# Side-chain changes in a minibinder against Stage V sporulation protein S

The surface covered by the binder lay mainly along an alanine-rich helix of Stage V sporulation protein S from Desulfitobacteriaceae. It took in a tyrosine just beyond that helix, part of a strand, and a patch of leucine and histidine on a second helix. The binder, 86 residues long, met this surface chiefly through its first two helices. All structures and effects described here were computed, and none was measured by experiment.

Target sequence: MENNSIGRKVTLKVGGNTNPIALKAAIAGHLSYGGNTVLLDCIGVAPNYIATKAIILLRGHLSTVGKNLEAYPIFHEVMVDNPTDSPVKTGIRWILDLR

Starting binder sequence: DDEDEYMTVEEDLIDLIKRMREDLRAAVKKSPDGKLSKKDFRFFFRIVLFLLFFLFDDSDEDDDDFRTEVSSILLDILLEIIKAAQ

Backbone model:
């Protein structure tokens, strides 16, 4: 809610059909405008490819203006211990910061 | 349940830009002479210009209606910034 004034982290859910231009611009905007850490939540191959490409392109651009984009992935899992039919979702969360 | 409250990346970007526009207008309104301070001008101008240049980078593009829509909003904001500094 008041994420620009209090939030240090912004989470973007990357889908398989996410517009890559929108993703790059959203990451850049949240890093620049709010000084936030940006988290990219990616489930599956396509969202991770989109996120990885956006990160690589942004690192190149940001380095030309003297900034270093730091990025590393972690596993992000939702575990449900219902012994029947419970969905288990496993994904990767990319953690992005400007240095 | 109501946990499908996440915005798409596209919606999130537009929301960020609109919030930035509101903050710009608030900064002008709070100013004693109705003009953007030099510090605020640099801040908003750099961000808007950065987003515009990034959106117009041709390295991997086709025609994109989303890019056109967002660029139009950013150009309007850029005009507001310039007018507020005069």

Every change was made in the binder, and each variant was compared with the parent sequence, meaning the best design up to that point.

1. For tyrosine 6 to alanine, aspartate 23 to tryptophan and leucine 55 to phenylalanine, predicted binding was far lower. In the parent, Tyr6 had rested against target Lys13, and Asp23 had hydrogen-bonded to target Tyr33. The variant could not be placed reliably, so disruption of these contacts was only a possible explanation, and the parent sequence was kept.

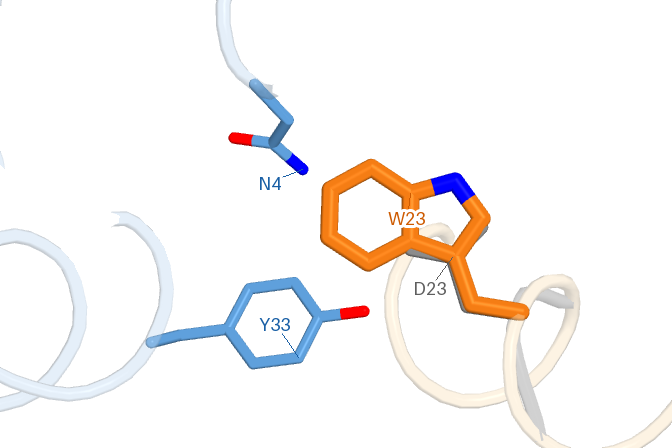
Aspartate 23 to tryptophan, overlaid on the parent's pose near target Asn4 and Tyr33, with the old side chain gray, the new one orange and target residues blue. These views use one predicted model apiece and draw its polar contacts as dashes; the text follows the consensus of the predictions, so the two can differ.

2. Aspartate 4 to tyrosine, phenylalanine 54 to leucine and phenylalanine 66 to tryptophan were evaluated together, and the result was a tighter predicted binder. Leu54 kept target Leu58 and His61 but gave up Lys24 and Ala25. In the third helix, the larger Trp66 reached beyond target Ala22 to Asn19 and Ile21, while Tyr4 made no steady contact. Binder Phe50 and Phe53 gained packing against target Leu58 and His61, respectively. Broader coverage may have helped, and all three changes were carried forward.

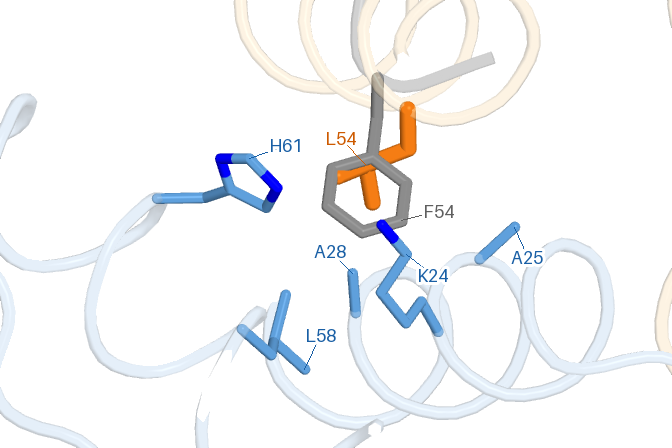
Phenylalanine 54 to leucine, with target Lys24, Ala25, Leu58 and His61.

3. Compared with the parent sequence, the binder carrying valine 9 to threonine and aspartate 57 to glutamate showed a large loss of predicted affinity. Thr9 kept target Ala22 and Leu23 but lost Thr18, and binder Glu10 lost its hydrogen bond to the backbone of target Asn19. Glu57 added a salt bridge to target Lys24, but a hydroxyl in the largely nonpolar site at position 9 probably cost more.

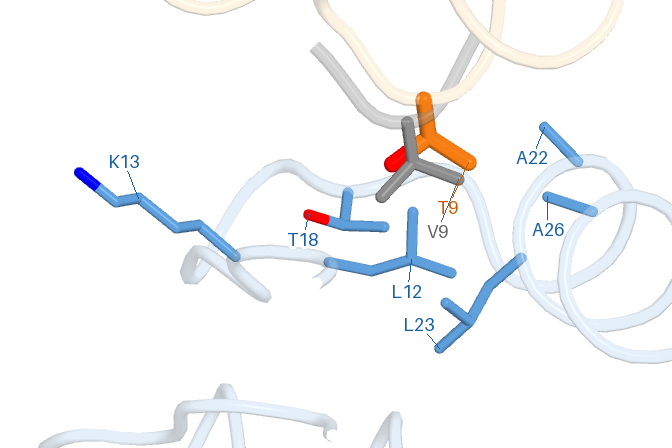
Valine 9 to threonine, with target Thr18, Ala22 and Leu23.

4. By the model's reckoning, the variant with aspartate 12 to alanine, isoleucine 47 to alanine and aspartate 57 to glutamate was a weaker binder. Ala12 lost target Leu12 and bonded to His30 only through its own backbone. Ile47 had lain against target Ser32 and Tyr33, whereas alanine scarcely reached Tyr33. The salt bridge from Glu57 reappeared but apparently could not offset the lost packing.

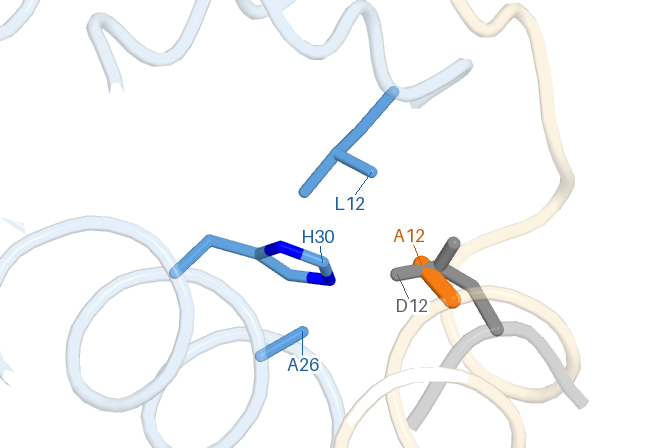
Aspartate 12 to alanine, with target Leu12, Ala26 and His30.

5. The computed effect on binding of aspartate 12 to phenylalanine, aspartate 23 to glutamate and arginine 67 to methionine was strongly unfavorable. Phe12 added contacts with target Val10 and Ala26 but lost the hydrogen bond to His30, and Glu23 lost the one to target Tyr33. Position 67 remained peripheral. The binder shifted on the target, suggesting that extra nonpolar bulk was a poor substitute for well-placed polar groups.

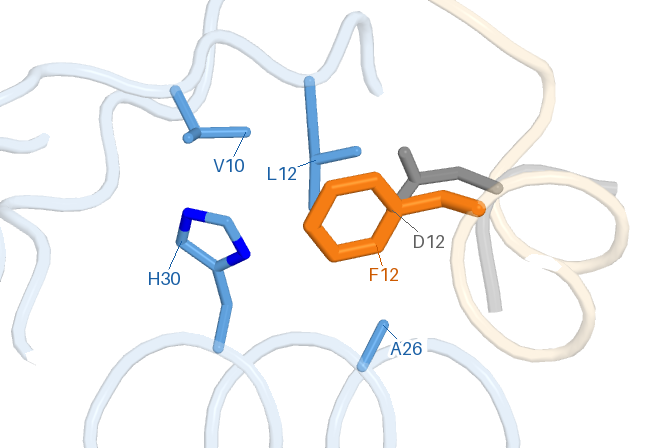
Aspartate 12 to phenylalanine, with target Val10, Leu12, Ala26 and His30.

6. For leucine 13 to glutamine and phenylalanine 44 to methionine, modelled binding was much lower. Leu13 had covered target Ala25 and Ala26; glutamine kept the former and hydrogen-bonded to the backbone of the latter. Met44 retained target Tyr33 and added Met1. An amide is costly to remove from water and probably suited the alanine surface poorly, although its effect was not isolated.

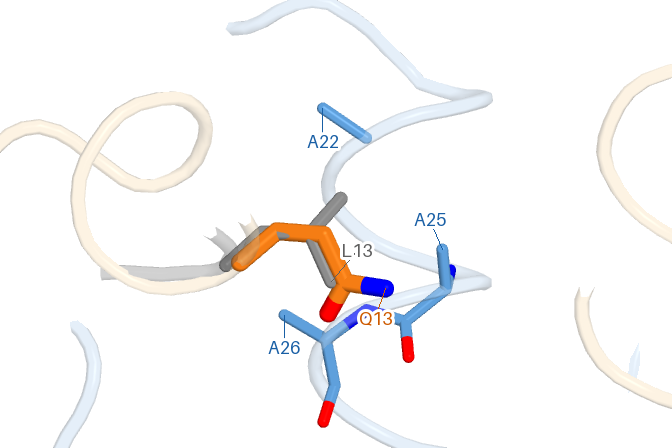
Leucine 13 to glutamine, with target Ala22, Ala25 and Ala26.

7. When aspartate 12 to serine, aspartate 57 to glutamate and aspartate 62 to proline were evaluated, the resulting binder was predicted to be tighter. Ser12 lost target Leu12 but preserved the hydrogen bond to His30 with a small, neutral side chain. Glu57, one methylene longer than aspartate, reached target Lys24 while still bonding to His61. Pro62 lay in a loop without steady target contact. The salt bridge may have paid off here because the other main contacts survived. All three changes were kept.

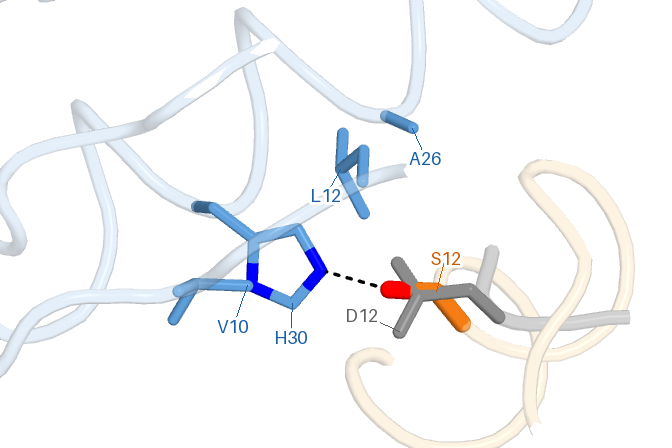
Aspartate 12 to serine, with target Val10, Leu12, Ala26 and His30.

8. Relative to the parent sequence, the binder carrying serine 12 to tryptophan and phenylalanine 50 to tyrosine showed a steep loss of computed affinity. No dependable binding arrangement emerged. Tryptophan may have been too large for the site beside target His30, or the new hydroxyl at position 50 may have fitted poorly where phenylalanine had met target Ala28, His61 and Leu62.

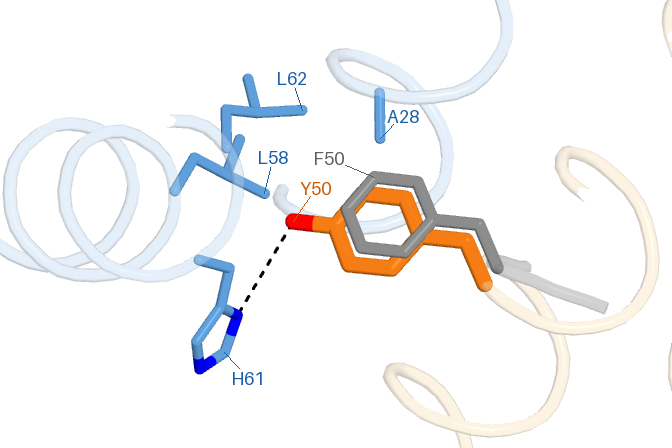
Phenylalanine 50 to tyrosine, with target Ala28, Leu58, His61 and Leu62.

9. The model judged the variant with alanine 27 to isoleucine and leucine 55 to tyrosine a far weaker binder. Position 27 stayed out of the interface. Leu55 had only grazed target Ile21 and Ala25, whereas Tyr55 settled against Ile21, which binder Trp66 lost. Competition for that residue was possible, but other packing was gained, and the contacts did not explain so large a decline.

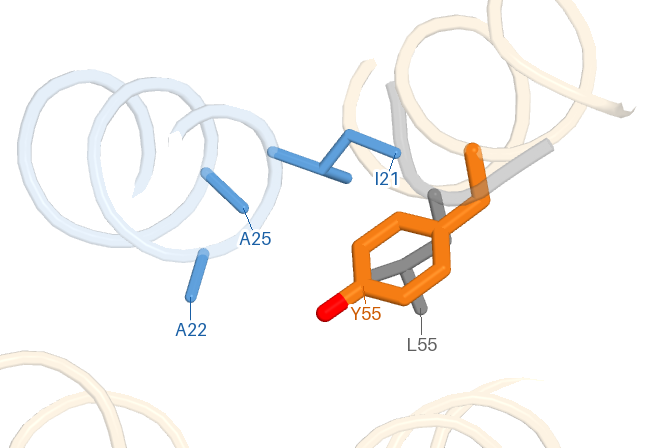
Leucine 55 to tyrosine, with target Ile21, Ala22 and Ala25.

10. The predicted effect on binding of phenylalanine 56 to tyrosine and valine 70 to serine was favorable. Both introduced hydroxyl groups, in the second and third helices respectively, but neither position made steady contact with the target before or after. The interface therefore offered no explanation. Both changes entered the parent sequence.

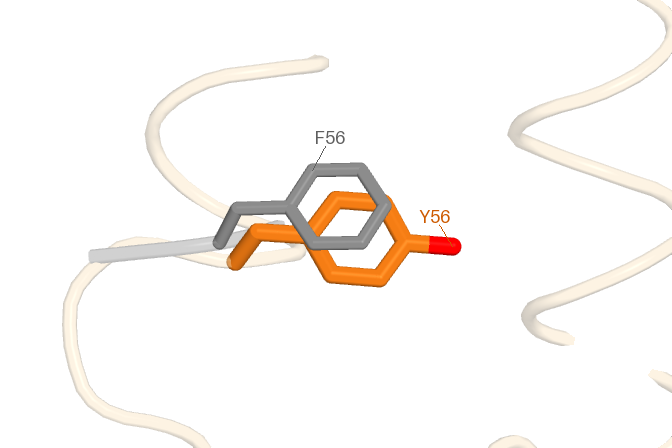
Phenylalanine 56 to tyrosine, with no target residue near enough to draw.

11. For serine 12 to threonine and glutamate 57 to lysine, expected binding was far lower. Thr12 lost the hydrogen bond to target His30 despite retaining a hydroxyl. Lys57 still lay against target His61 but formed neither the hydrogen bond to it nor the salt bridge to Lys24, and the binder moved. Charge repulsion and the branched shape of threonine could each have contributed.

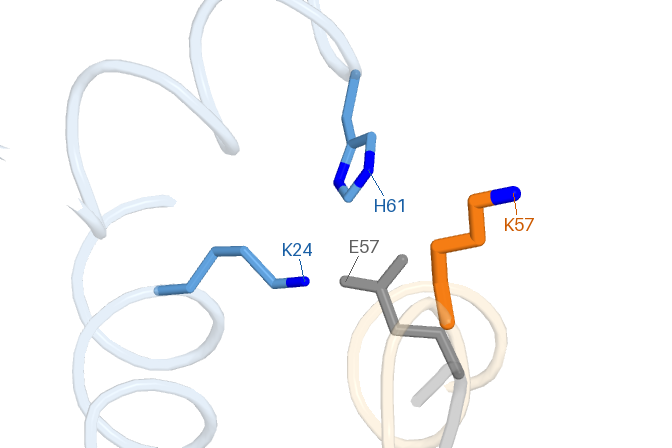
Glutamate 57 to lysine, with target Lys24 and His61.

12. Leucine 13 to glutamine was evaluated with leucine 54 to alanine, and the result was a much looser predicted binder. Its position on the target was uncertain. In the parent, Leu13 had covered target Ala25 and Ala26, and Leu54 had met target Leu58 and His61, so the pair probably removed nonpolar packing from both target helices at once.

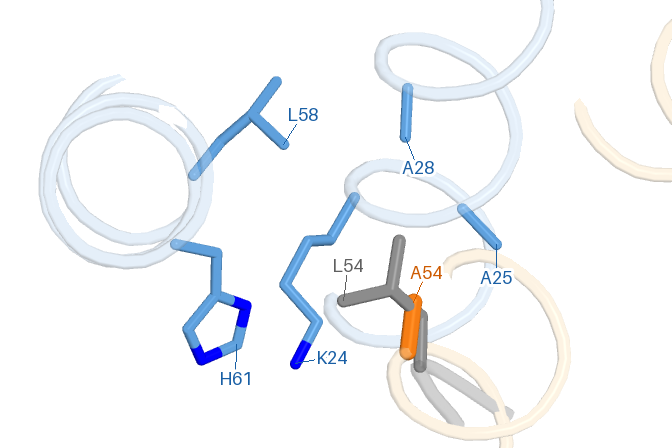
Leucine 54 to alanine, with target Ala25, Ala28, Leu58 and His61.

13. Against the parent sequence, the binder carrying aspartate 1 to glutamate, arginine 46 to lysine and leucine 55 to alanine showed a large loss of modelled affinity. Positions 1 and 46 made no steady target contact, and Ala55 merely brushed target Ile21. However, binder Leu54 exchanged target Leu58 for Ala25. Leu55 may thus have helped to position its neighbour while touching little of the target itself.

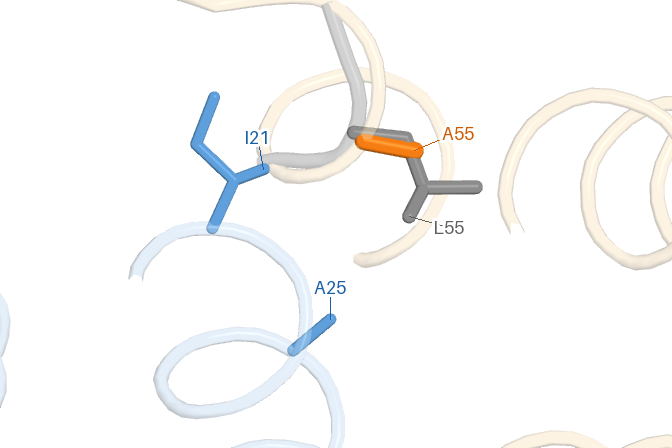
Leucine 55 to alanine, with target Ile21 and Ala25.

14. As modelled, the variant with glutamate 10 to isoleucine, leucine 13 to asparagine and phenylalanine 43 to tyrosine was a far weaker binder. No trustworthy complex was obtained. Isoleucine could not reproduce the side-chain hydrogen bond from Glu10 to the backbone of target Asn19, and Asn13 put an amide where leucine had covered the target's alanines. Either might have been responsible, as might the hydroxyl added to the ring that had faced target Tyr33.

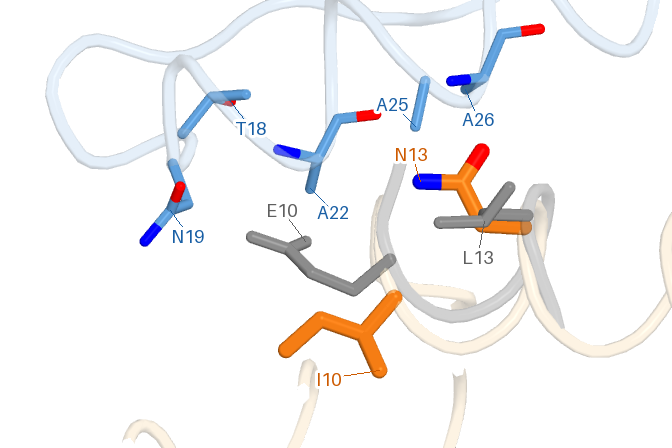
Leucine 13 to asparagine and glutamate 10 to isoleucine, overlaid on the parent's pose near target Asn19, Ala22, Ala25 and Ala26.

15. The computed effect on binding of aspartate 1 to glutamate, phenylalanine 44 to leucine and phenylalanine 50 to tryptophan was roughly neutral. Glu1 remained free of steady contacts, and Leu44 kept target Tyr33 and added Met1. Trp50 retained its predecessor's contacts, reached target Leu58 and hydrogen-bonded to His61. Meanwhile, binder Glu57 lost its bond to that histidine, and binder Arg46 came near the similarly charged target Lys67. Gains and losses may have cancelled, and the parent sequence was retained.

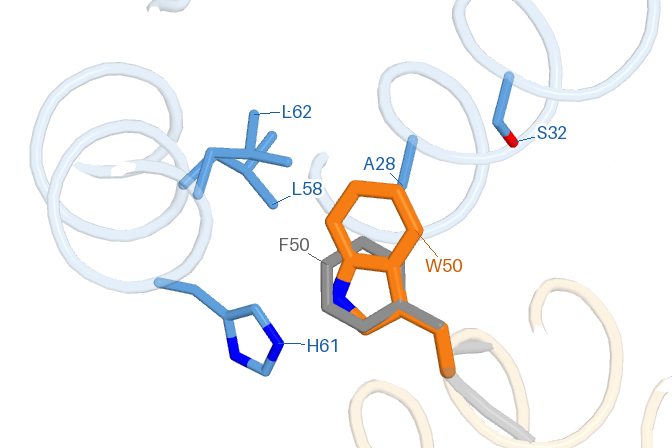
Phenylalanine 50 to tryptophan, with target Ala28, Leu58, His61 and Leu62.

16. For glutamate 10 to isoleucine, leucine 16 to phenylalanine and glutamate 57 to arginine, predicted binding was much lower. Ile10 lost the bond to target Asn19, and Arg57 lost the polar links to target Lys24 and His61. Phe16 met target Gly29, His30 and Tyr33 as leucine had, but the binder shifted, and its Met20 and Phe44 parted from Tyr33. Crowding by the ring may have compounded the polar losses.

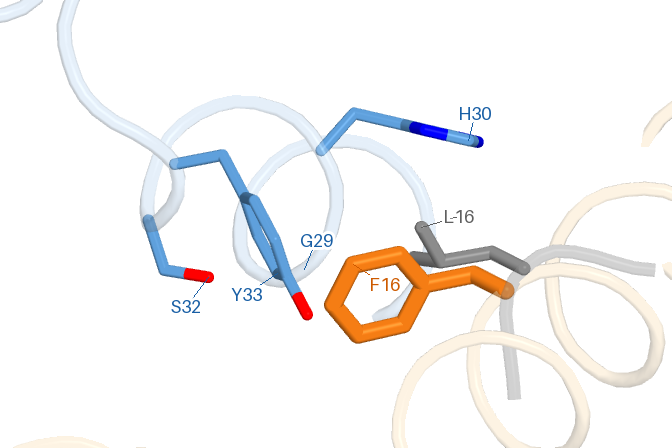
Leucine 16 to phenylalanine, with target Gly29, His30, Ser32 and Tyr33.

17. Evaluation of serine 12 to alanine with glutamate 22 to aspartate gave a looser predicted binder. Ala12 could bond to target His30 only through its own backbone, and position 22 had no steady target contact in either form. Loss of the serine hydroxyl was a plausible cause, although aspartate also favors a helix less than glutamate does.

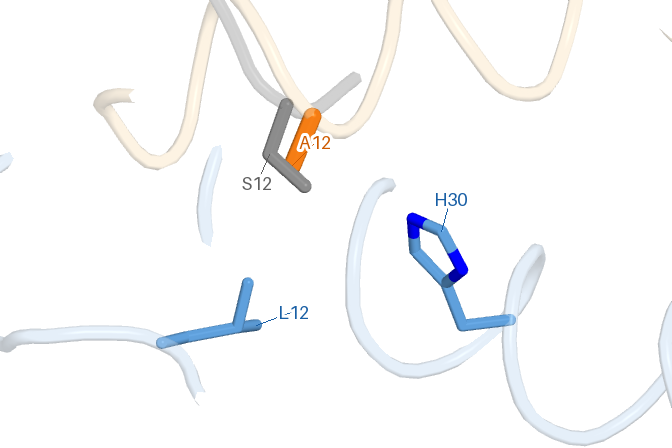
Serine 12 to alanine, with target Leu12 and His30.

18. Compared with the parent sequence, the binder carrying phenylalanine 43 to leucine and valine 48 to alanine showed a gain in predicted affinity. Leu43 lay against target Tyr33 as phenylalanine had, suggesting that an aromatic ring was unnecessary there, and position 48 stayed outside the interface. The contacts did not reveal the source of the gain. Both changes were adopted.

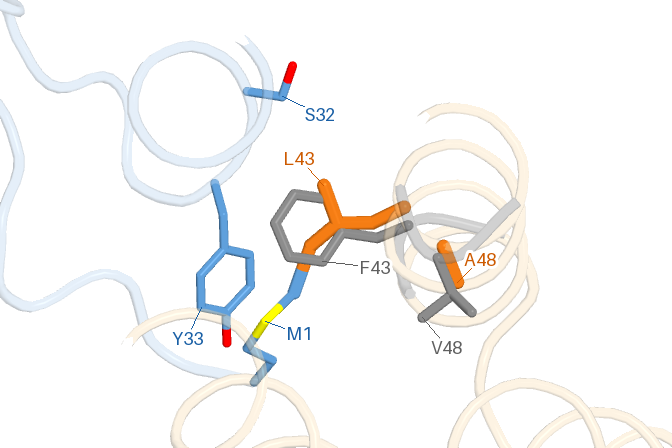
Phenylalanine 43 to leucine and valine 48 to alanine, with target Met1, Ser32 and Tyr33.

The best design combined the changes of variants 2, 7, 10 and 18. It was predicted to bind far better than the starting design, and its interface was modelled with confidence.

Final binder sequence: DDEYEYMTVEESLIDLIKRMREDLRAAVKKSPDGKLSKKDFRLFFRIALFLLFLLYEDSDEPDDDWRTESSSILLDILLEIIKAAQ

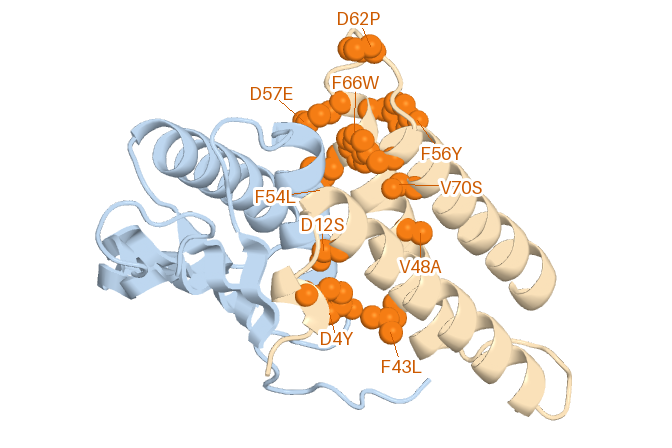
The final complex, with the target pale blue, the binder pale orange and side chains that differ from the start as orange spheres.

Because changes always came in groups, the needs of individual positions remained inferences. The predictions favored a nonpolar core, with binder Val9, Leu13 and Leu16 along the target helix from Ala22 to His30, and binder Leu51 beside them. The patch at target Leu58, His61 and Leu62 suited leucine at position 54 and phenylalanine at 50, where tryptophan also appeared tolerable. Binder Trp66 covered target Asn19, Ile21 and Ala22, while Met20, Leu43, Phe44 and Ile47 of the binder surrounded target Tyr33.

Around this core, the predictions favored polar side chains of particular lengths: serine at position 12 for target His30, aspartate at 23 for target Tyr33, and glutamate at 57 for target Lys24 and His61. They disfavored variants with polar residues at 9 or 13, isoleucine at 10, alanine or bulky or branched residues at 12, alanine at 47 or 54, positive charge at 57, or any of the replacements tried for Leu55. Added contacts alone were a poor guide, since predicted binding improved only in variants that preserved both the nonpolar core and the hydrogen bonds to target His30, Tyr33 and His61.